# Designing a nanobody against a YmaF family protein

The target is a YmaF family protein from Bacillota, or possibly one domain of it. The binder is a 126-residue nanobody.

Target sequence: MEEIIMGKKYCEEKCQNPYYHVHSYAIYTQVDDCHRHIIRGVTSPAPDTPGHKHDFEGTTSCNEGHTHCYHGCTEKPKYMCNGHIHDFCGKTSCDEGHKHRYQGTTDRDRRSFCR

Starting nanobody: QVQLVESGGGLVQAGGSLRLSCAASGRTSHLIAMGWFRQAQGKEREFVATITRFSKRTYYTNSVKGRFTISRDDATNTVYLQMNSLKPEDTAIYYCAASKFFHALEYDLPSLYPYWGQGTQVTVSS

This is the structural model for those sequences.
Amino acid sequence: MEEIIMGKKYCEEKCQNPYYHVHSYAIYTQVDDCHRHIIRGVTSPAPDTPGHKHDFEGTTSCNEGHTHCYHGCTEKPKYMCNGHIHDFCGKTSCDEGHKHRYQGTTDRDRRSFCR
Amino acid sequence: QVQLVESGGGLVQAGGSLRLSCAASGRTSHLIAMGWFRQAQGKEREFVATITRFSKRTYYTNSVKGRFTISRDDATNTVYLQMNSLKPEDTAIYYCAASKFFHALEYDLPSLYPYWGQGTQVTVSS
Repeated sequence: MEEIIMGKKYCEEKCQNPYYHVHSYAIYTQVDDCHRHIIRGVTSPAPDTPGHKHDFEGTTSCNEGHTHCYHGCTEKPKYMCNGHIHDFCGKTSCDEGHKHRYQGTTDRDRRSFCR
Repeated sequence: QVQLVESGGGLVQAGGSLRLSCAASGRTSHLIAMGWFRQAQGKEREFVATITRFSKRTYYTNSVKGRFTISRDDATNTVYLQMNSLKPEDTAIYYCAASKFFHALEYDLPSLYPYWGQGTQVTVSS
């Protein structure tokens, strides 16, 4: 059975590659210096193996005339009925004399199909 | 503003190697993705490779996997493309591209990259 999902054709059900997936995320940083930023993005891909983690990195929203970089690695998966999520936390780069702490949880995994 | 300057292009025989460099200047501290696109005469610009700033994850178009290697030196804000086992089909203008953003599903789209160099010609003769 073939399906077209997000512009890609799902070709085979017996693919031998591991399940690769990503997670989107969108959170606010904590307030510092009387403002905060949005951290929004998509994690690196990873296979769904026990204890897997994802990398993430990006640039925050521009607020008060500046941005910050962020990067890190998620925690291990927290499984639920039909997928999993990951917690993450960290601190942004120091820009304009301050940093922001952040913590959050990704959205549920977005599966990729074998090619 | 960000300026990107490519170097290292030229003429090489099939099977040979070239190393491209792209130096970024200006407000470079927040560049997350840096990479390469190429455009052969009469064709659309196509993705070649990109590398992320912190995790150094690399992504390649299928036709160059195993032959090209992208790398990045954050101290100098320079990205490199080592091109080995060159084929006449690799002949193109190679453009450096950069973005403050990276997207793990859309990294091969030119629209992700607001900053571009002027390009460097690579010609591979048979």

The site spans the target's strand residues V42, D55 to T59 and C69 to H71, along with loop residues including V22, S44, T67 and D95. Numbering is sequential along each chain and follows no antibody scheme.

All structures and mutational effects here are computed, not measured. Each mutant is built on the working design, the best so far, and compared with it. Mutations always refer to the binder.

## 1. H30K, T52R, H103Y

In the starting nanobody, H30 (CDR1) hydrogen-bonds to target T59, T67 and D95, T52 (CDR2) hydrogen-bonds to target E57, and H103 (CDR3) rests on target V42. When these mutations are introduced, predicted binding is greatly weakened.

No reliable pose emerges. Arginine could complement target E57 but may be too long for threonine's place, though any of the three could be responsible.

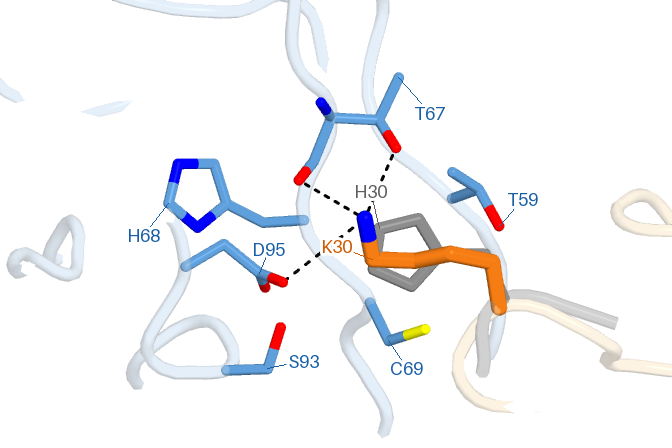
H30K near target T59, T67 and D95, with the old side chain gray, the new one orange and target residues blue. The close-ups each come from a single predicted structure, whose polar contacts are dashed; the discussion ignores those that don't recur across predictions.

## 2. S29F, F101D

S29 (CDR1) only grazes target C69, and F101 (CDR3) only grazes target T59. Carrying both mutations, the binder is predicted to bind worse than the working design.

F29 lies against target D95, while D101 remains marginal. Binder H30 loses its hydrogen bonds to target T59 and D95, perhaps crowded by the new ring.

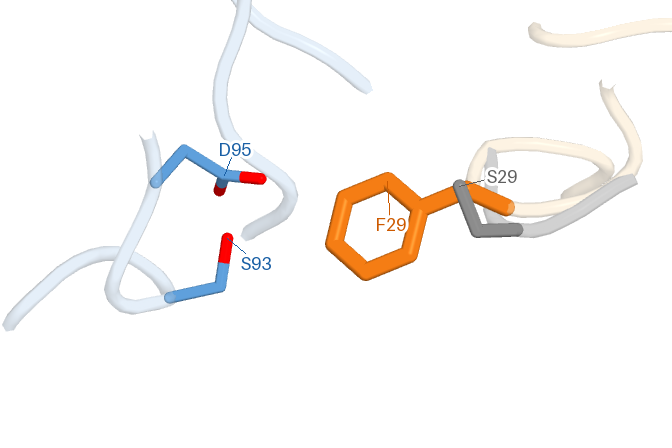
S29F near target S93 and D95, with the old binder overlaid on the new pose.

## 3. R57H

R57 (CDR2) hydrogen-bonds to target S44 and forms a salt bridge with target D55. The computed verdict on R57H is essentially unchanged binding.

H57 touches both residues and hydrogen-bonds to target D55, while binder Y59 settles against target P45. These contacts seem to offset the lost salt bridge. The working design keeps arginine.

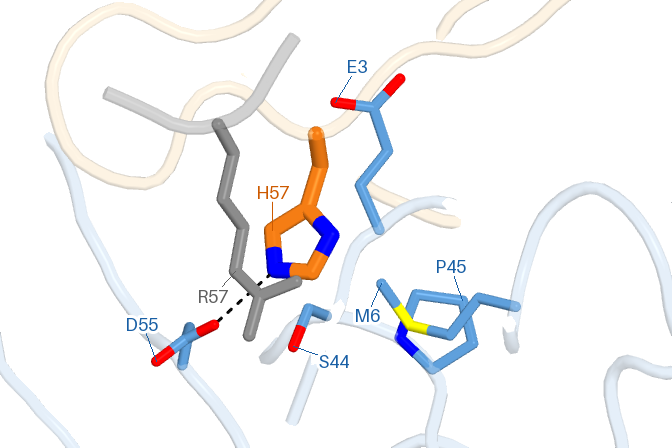
R57H near target S44, P45 and D55.

## 4. R53Y, A104L

R53 (CDR2) makes a backbone hydrogen bond to target E57, and A104 (CDR3) skims target V22 and V42 to P45. In this mutant, the modelled interaction is much weaker.

The binder cannot be placed with confidence. With so many target residues near position 104, leucine may not fit, although R53Y could also contribute.

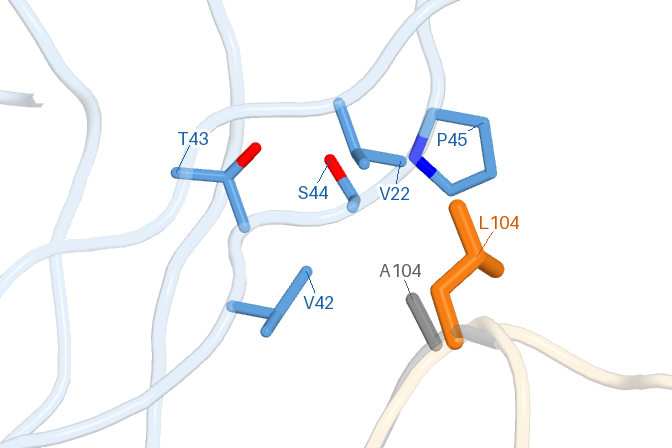
A104L near target V22 and V42 to P45, with the mutant overlaid on the earlier pose.

## 5. I32D, L105F

I32 (CDR1) lies over target E57 and G58, and L105 (CDR3) meets target V22. Against the working design, predicted binding comes out far worse.

The pose is uncertain. Aspartate would replace a nonpolar contact with a negative charge beside target E57, a plausible but unisolated cause.

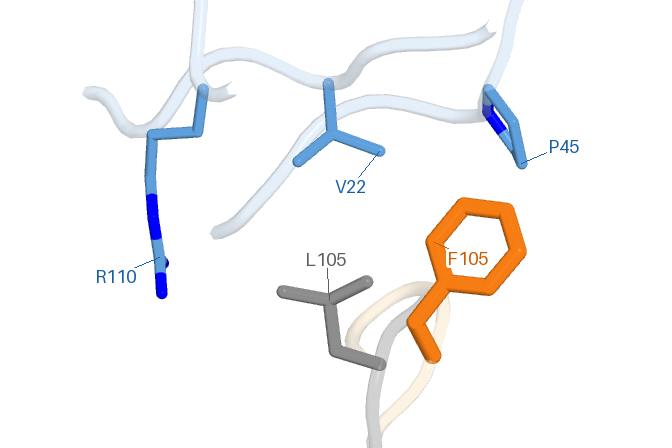
L105F near target V22, P45 and R110, with the mutant overlaid on the earlier pose.

## 6. F54I

F54 (CDR2) sits against target E57, C69 and H71 and makes a backbone hydrogen bond to E57. When F54I is introduced, predicted binding drops sharply.

This single change leaves no dependable pose. Hydrophobicity alone seems insufficient: branched isoleucine probably cannot cover the patch as the flat phenyl ring does.

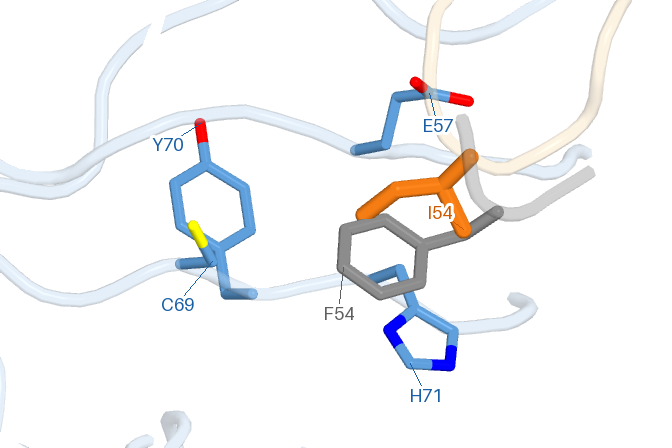
F54I near target E57, C69 and H71.

## 7. S29H, F54Y, Y59G

S29 brushes target C69, F54 covers target E57, C69 and H71, and Y59 (CDR2) brushes target P45. With these mutations, the binder is expected to bind less well.

The pose shifts. H29 bonds to target D95 and binder F101 reaches target T59, but Y54 leaves target C69 and G59 has no steady contact. Binder R57 loses its hydrogen bond and salt bridge. The losses apparently outweigh the gains.

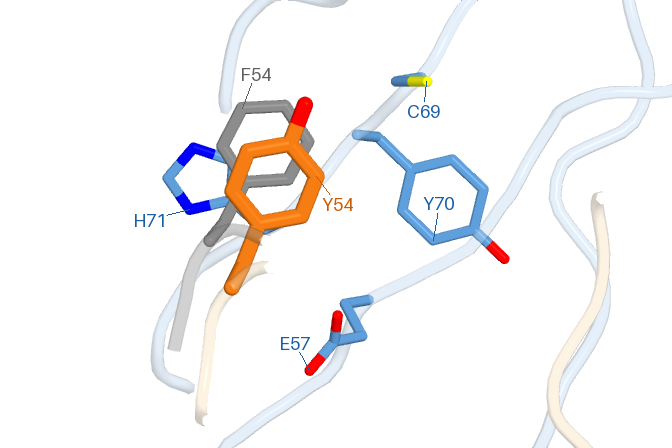
F54Y near target E57, C69 and H71.

## 8. S29Y, H103R, A104L

S29 is at the edge of target C69, H103 rests on target V42, and A104 skims target V22 and V42 to P45. The predicted verdict is reduced binding.

No trustworthy pose is found. All three side chains grow, and A104L recurs from mutant 4, which suggests crowding without proving it.

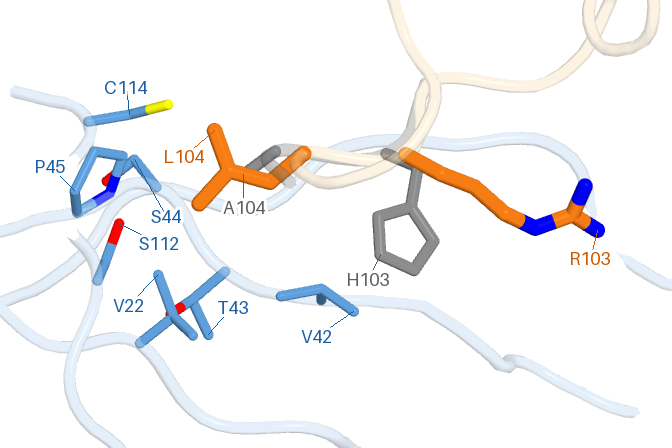
H103R and A104L near target V22 and V42 to P45.

## 9. S55H

S55 (CDR2) touches target D55 and makes two hydrogen bonds to target E57. In the S55H mutant, the predicted interaction is strengthened.

H55 keeps the backbone bond, lies against target D55, E57 and G72, and hydrogen-bonds to the backbone of target F56 and G72. Binder R57 also packs against target D55. The longer polar side chain probably helps in this background by reaching both strands. S55H joins the working design.

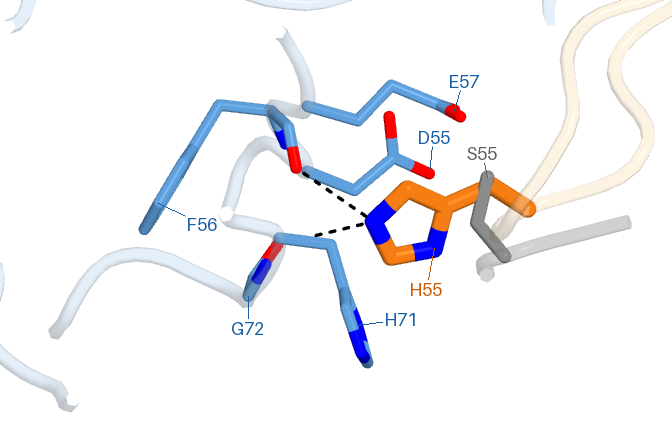
S55H near target D55, F56, E57 and G72.

## 10. H30R

H30 lies against target T59 and T67 to C69, and hydrogen-bonds to T59, T67 and D95. The mutant is predicted to bind about as well as the working design.

R30 gains a salt bridge with target D95 and a bond to the backbone of target T67, but leaves target H68. Binder L105 loses a backbone hydrogen bond to target R115. The changes appear to cancel, and histidine stays.

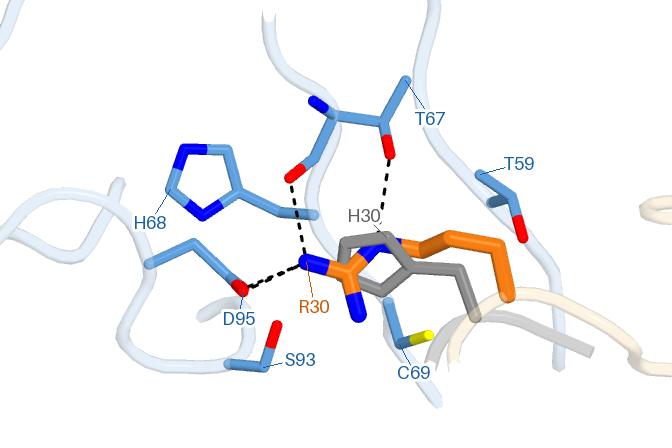
H30R near target T59, T67 and D95.

## 11. T52P, R57M, L105W

T52 hydrogen-bonds to target E57, R57 pairs with target D55, and L105 contacts target V22 and R115. When these mutations are introduced, computed binding is severely weakened.

There is no credible pose to inspect. Proline and methionine remove polar partners for two target acids, and tryptophan adds bulk. Any of these could be costly.

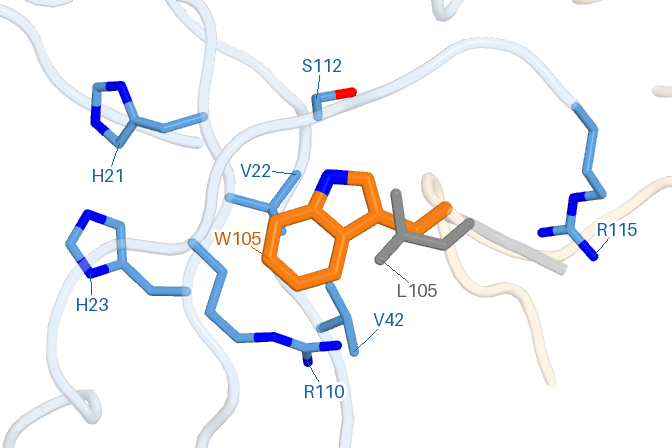
L105W near target V22, S112 and R115, with the mutant overlaid on the earlier pose.

## 12. H30R, H55K, R57F

H30 bonds to target T59, T67 and D95, H55 bonds to target F56, E57 and G72, and R57 pairs with target D55. Carrying these mutations, the binder is predicted to bind worse.

R30 and K55 form salt bridges with target D95 and D55 respectively, and F57 lies on target S44, D55 and F56. The pose shifts, with CDR3 gaining target T59 and T67 contacts but releasing V22, V42 and R115. The new charge pairs seem not to repay that rearrangement.

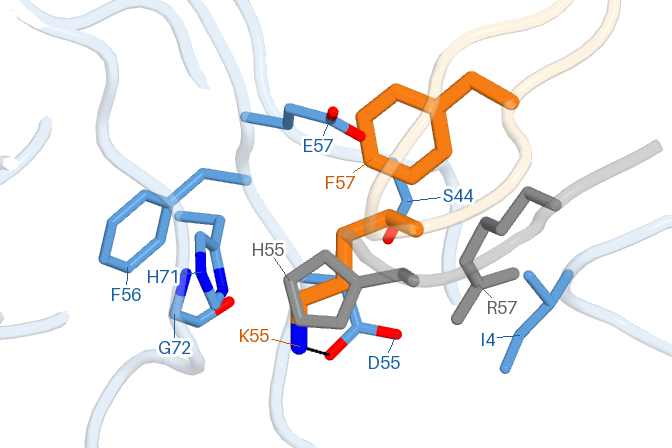
H55K and R57F near target S44, D55, F56 and G72.

## 13. R57Y, L105F

R57 contacts target S44 and D55, and L105 contacts target V22 and R115. The modelled verdict is weaker binding.

Y57 trades the salt bridge to target D55 for a hydrogen bond and reaches target M6, while F105 adds target S112 and F113. The contacts do not explain the decline, especially as R57H tolerates a similar trade.

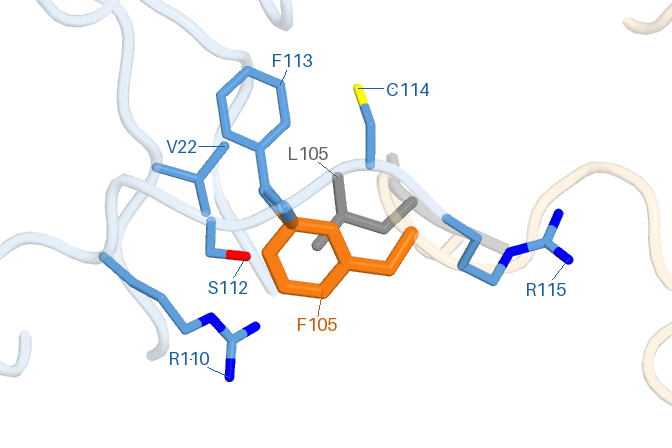
L105F near target V22, S112, F113 and R115.

## 14. H103N, A104G

H103 rests on target V42, and A104 lightly touches target V42, T43 and P45. In this mutant, the predicted interaction is greatly strengthened.

N103 stays on target V42, and G104 forms backbone-to-backbone hydrogen bonds with target V42 and T43. Binder F102 and Y59 gain contacts with target S44 and P45 respectively, though H30 loses its bond to target D95. Smaller residues probably let CDR3 settle closer, but neither mutation is tested alone. Both enter the working design.

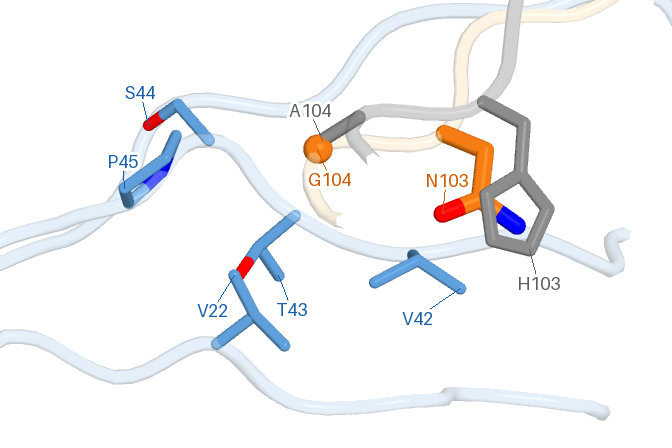
H103N and A104G near target V42, T43 and S44.

## 15. I32L, H55F

I32 covers target E57 and G58, and H55 hydrogen-bonds to target F56, E57 and G72. Relative to the working design, predicted binding is far poorer.

L32 retains only target G58. F55 lies against target D55 and H71 to C73 but makes no hydrogen bonds. Binder H30 lets go of target T59, and F102 of target S44. Both mutated positions lose target E57, which may loosen the whole interface.

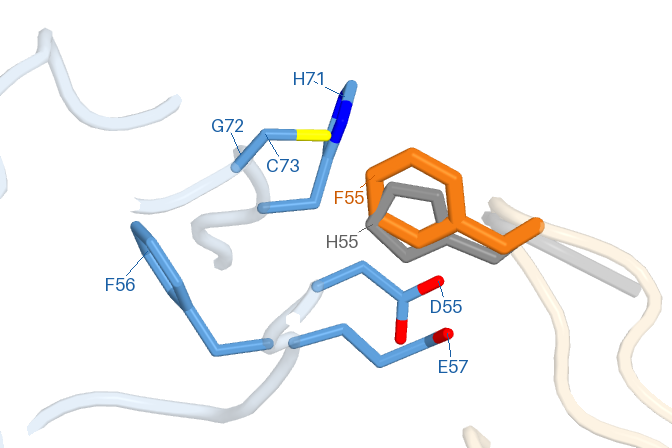
H55F near target D55, E57, H71 and G72.

## 16. H30R, F101Q, L112F

H30 bonds to target T59 and T67, F101 just reaches target T59, and L112 (CDR3) has no steady target contact. When these mutations are introduced, predicted binding improves.

R30 forms a salt bridge with target D95, Q101 packs against target T59 and hydrogen-bonds to its backbone, and F112 still makes no steady contact. The added polar bonds are a plausible cause, but H30R alone is neutral in mutant 10, so credit stays with the combination. All three are carried forward.

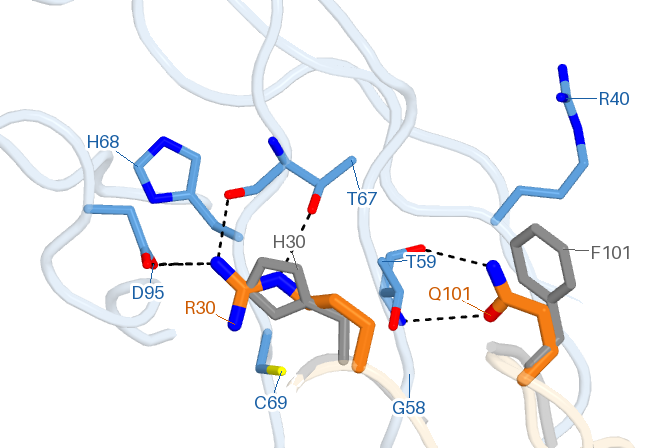
H30R and F101Q near target T59, T67 and D95.

## 17. H55S

H55 touches target D55, E57 and G72 and bonds to the backbone of target F56 and G72. With serine restored, the binder is expected to bind much like the working design.

S55 gives up target F56 and G72 but regains a second hydrogen bond to target E57. Histidine's advantage seems to depend on background, perhaps mattering less once CDR3 is better anchored. The working design keeps H55.

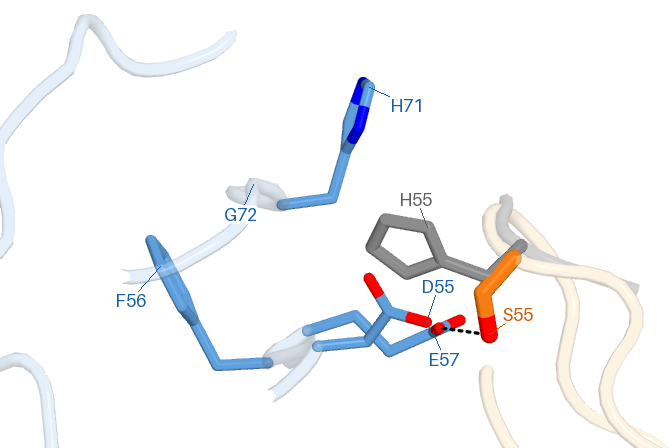
H55S near target D55, F56, E57 and G72.

## 18. F54H, G104R

F54 covers target E57, C69 and H71, and G104 bonds to the backbone of target V42 and T43. The computed verdict is greatly reduced binding.

No convincing pose remains. Arginine probably blocks the close approach that glycine allows, and histidine makes the ring at 54 smaller and more polar. Their effects cannot be separated.

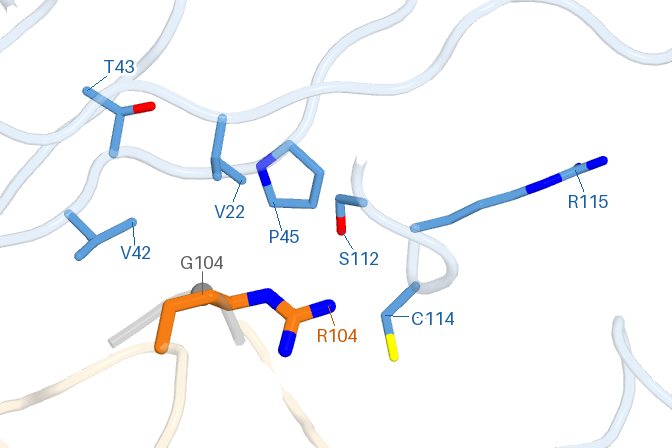
G104R near target V22, V42, T43 and P45.

## The final design

The best design is mutant 16, which carries H30R, S55H, F101Q, H103N, A104G and L112F. It is predicted to bind far better than the starting nanobody, with a confidently modelled interface.

Final sequence: QVQLVESGGGLVQAGGSLRLSCAASGRTSRLIAMGWFRQAQGKEREFVATITRFHKRTYYTNSVKGRFTISRDDATNTVYLQMNSLKPEDTAIYYCAASKQFNGLEYDLPSFYPYWGQGTQVTVSS

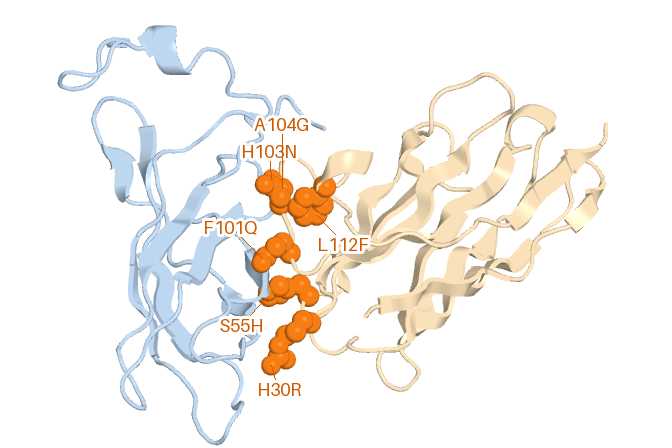
The final complex, with the target pale blue, the binder pale orange and side chains that differ from the start as orange spheres.

## What this target wants from a binder

The predictions favor a binder that surrounds target E57, using I32, T52 and backbone hydrogen bonds from positions 53 to 55. Phenylalanine at 54, covering target C69 and H71, has the clearest single-mutation support. Polar histidine or serine suits position 55, and arginine or histidine at 57 can engage target D55.

Around target T59, T67 and D95, the predictions favor arginine or histidine at binder position 30, the backbone bonds of K100, and glutamine at 101 as part of the final combination. At target V42 and T43, they favor the compact binder pair N103 and G104, which accompanies the largest gain. Binder L105 covers target V22, and D108 pairs with target R115.

Avoid isoleucine at binder position 54. Bulk at 29 and 103 to 105, replacements at 32 or 52, and phenylalanine at 55 also accompany weaker predicted binding, though all are tested only alongside other mutations. Extra contacts or salt bridges do not reliably help, particularly when existing hydrogen bonds are lost.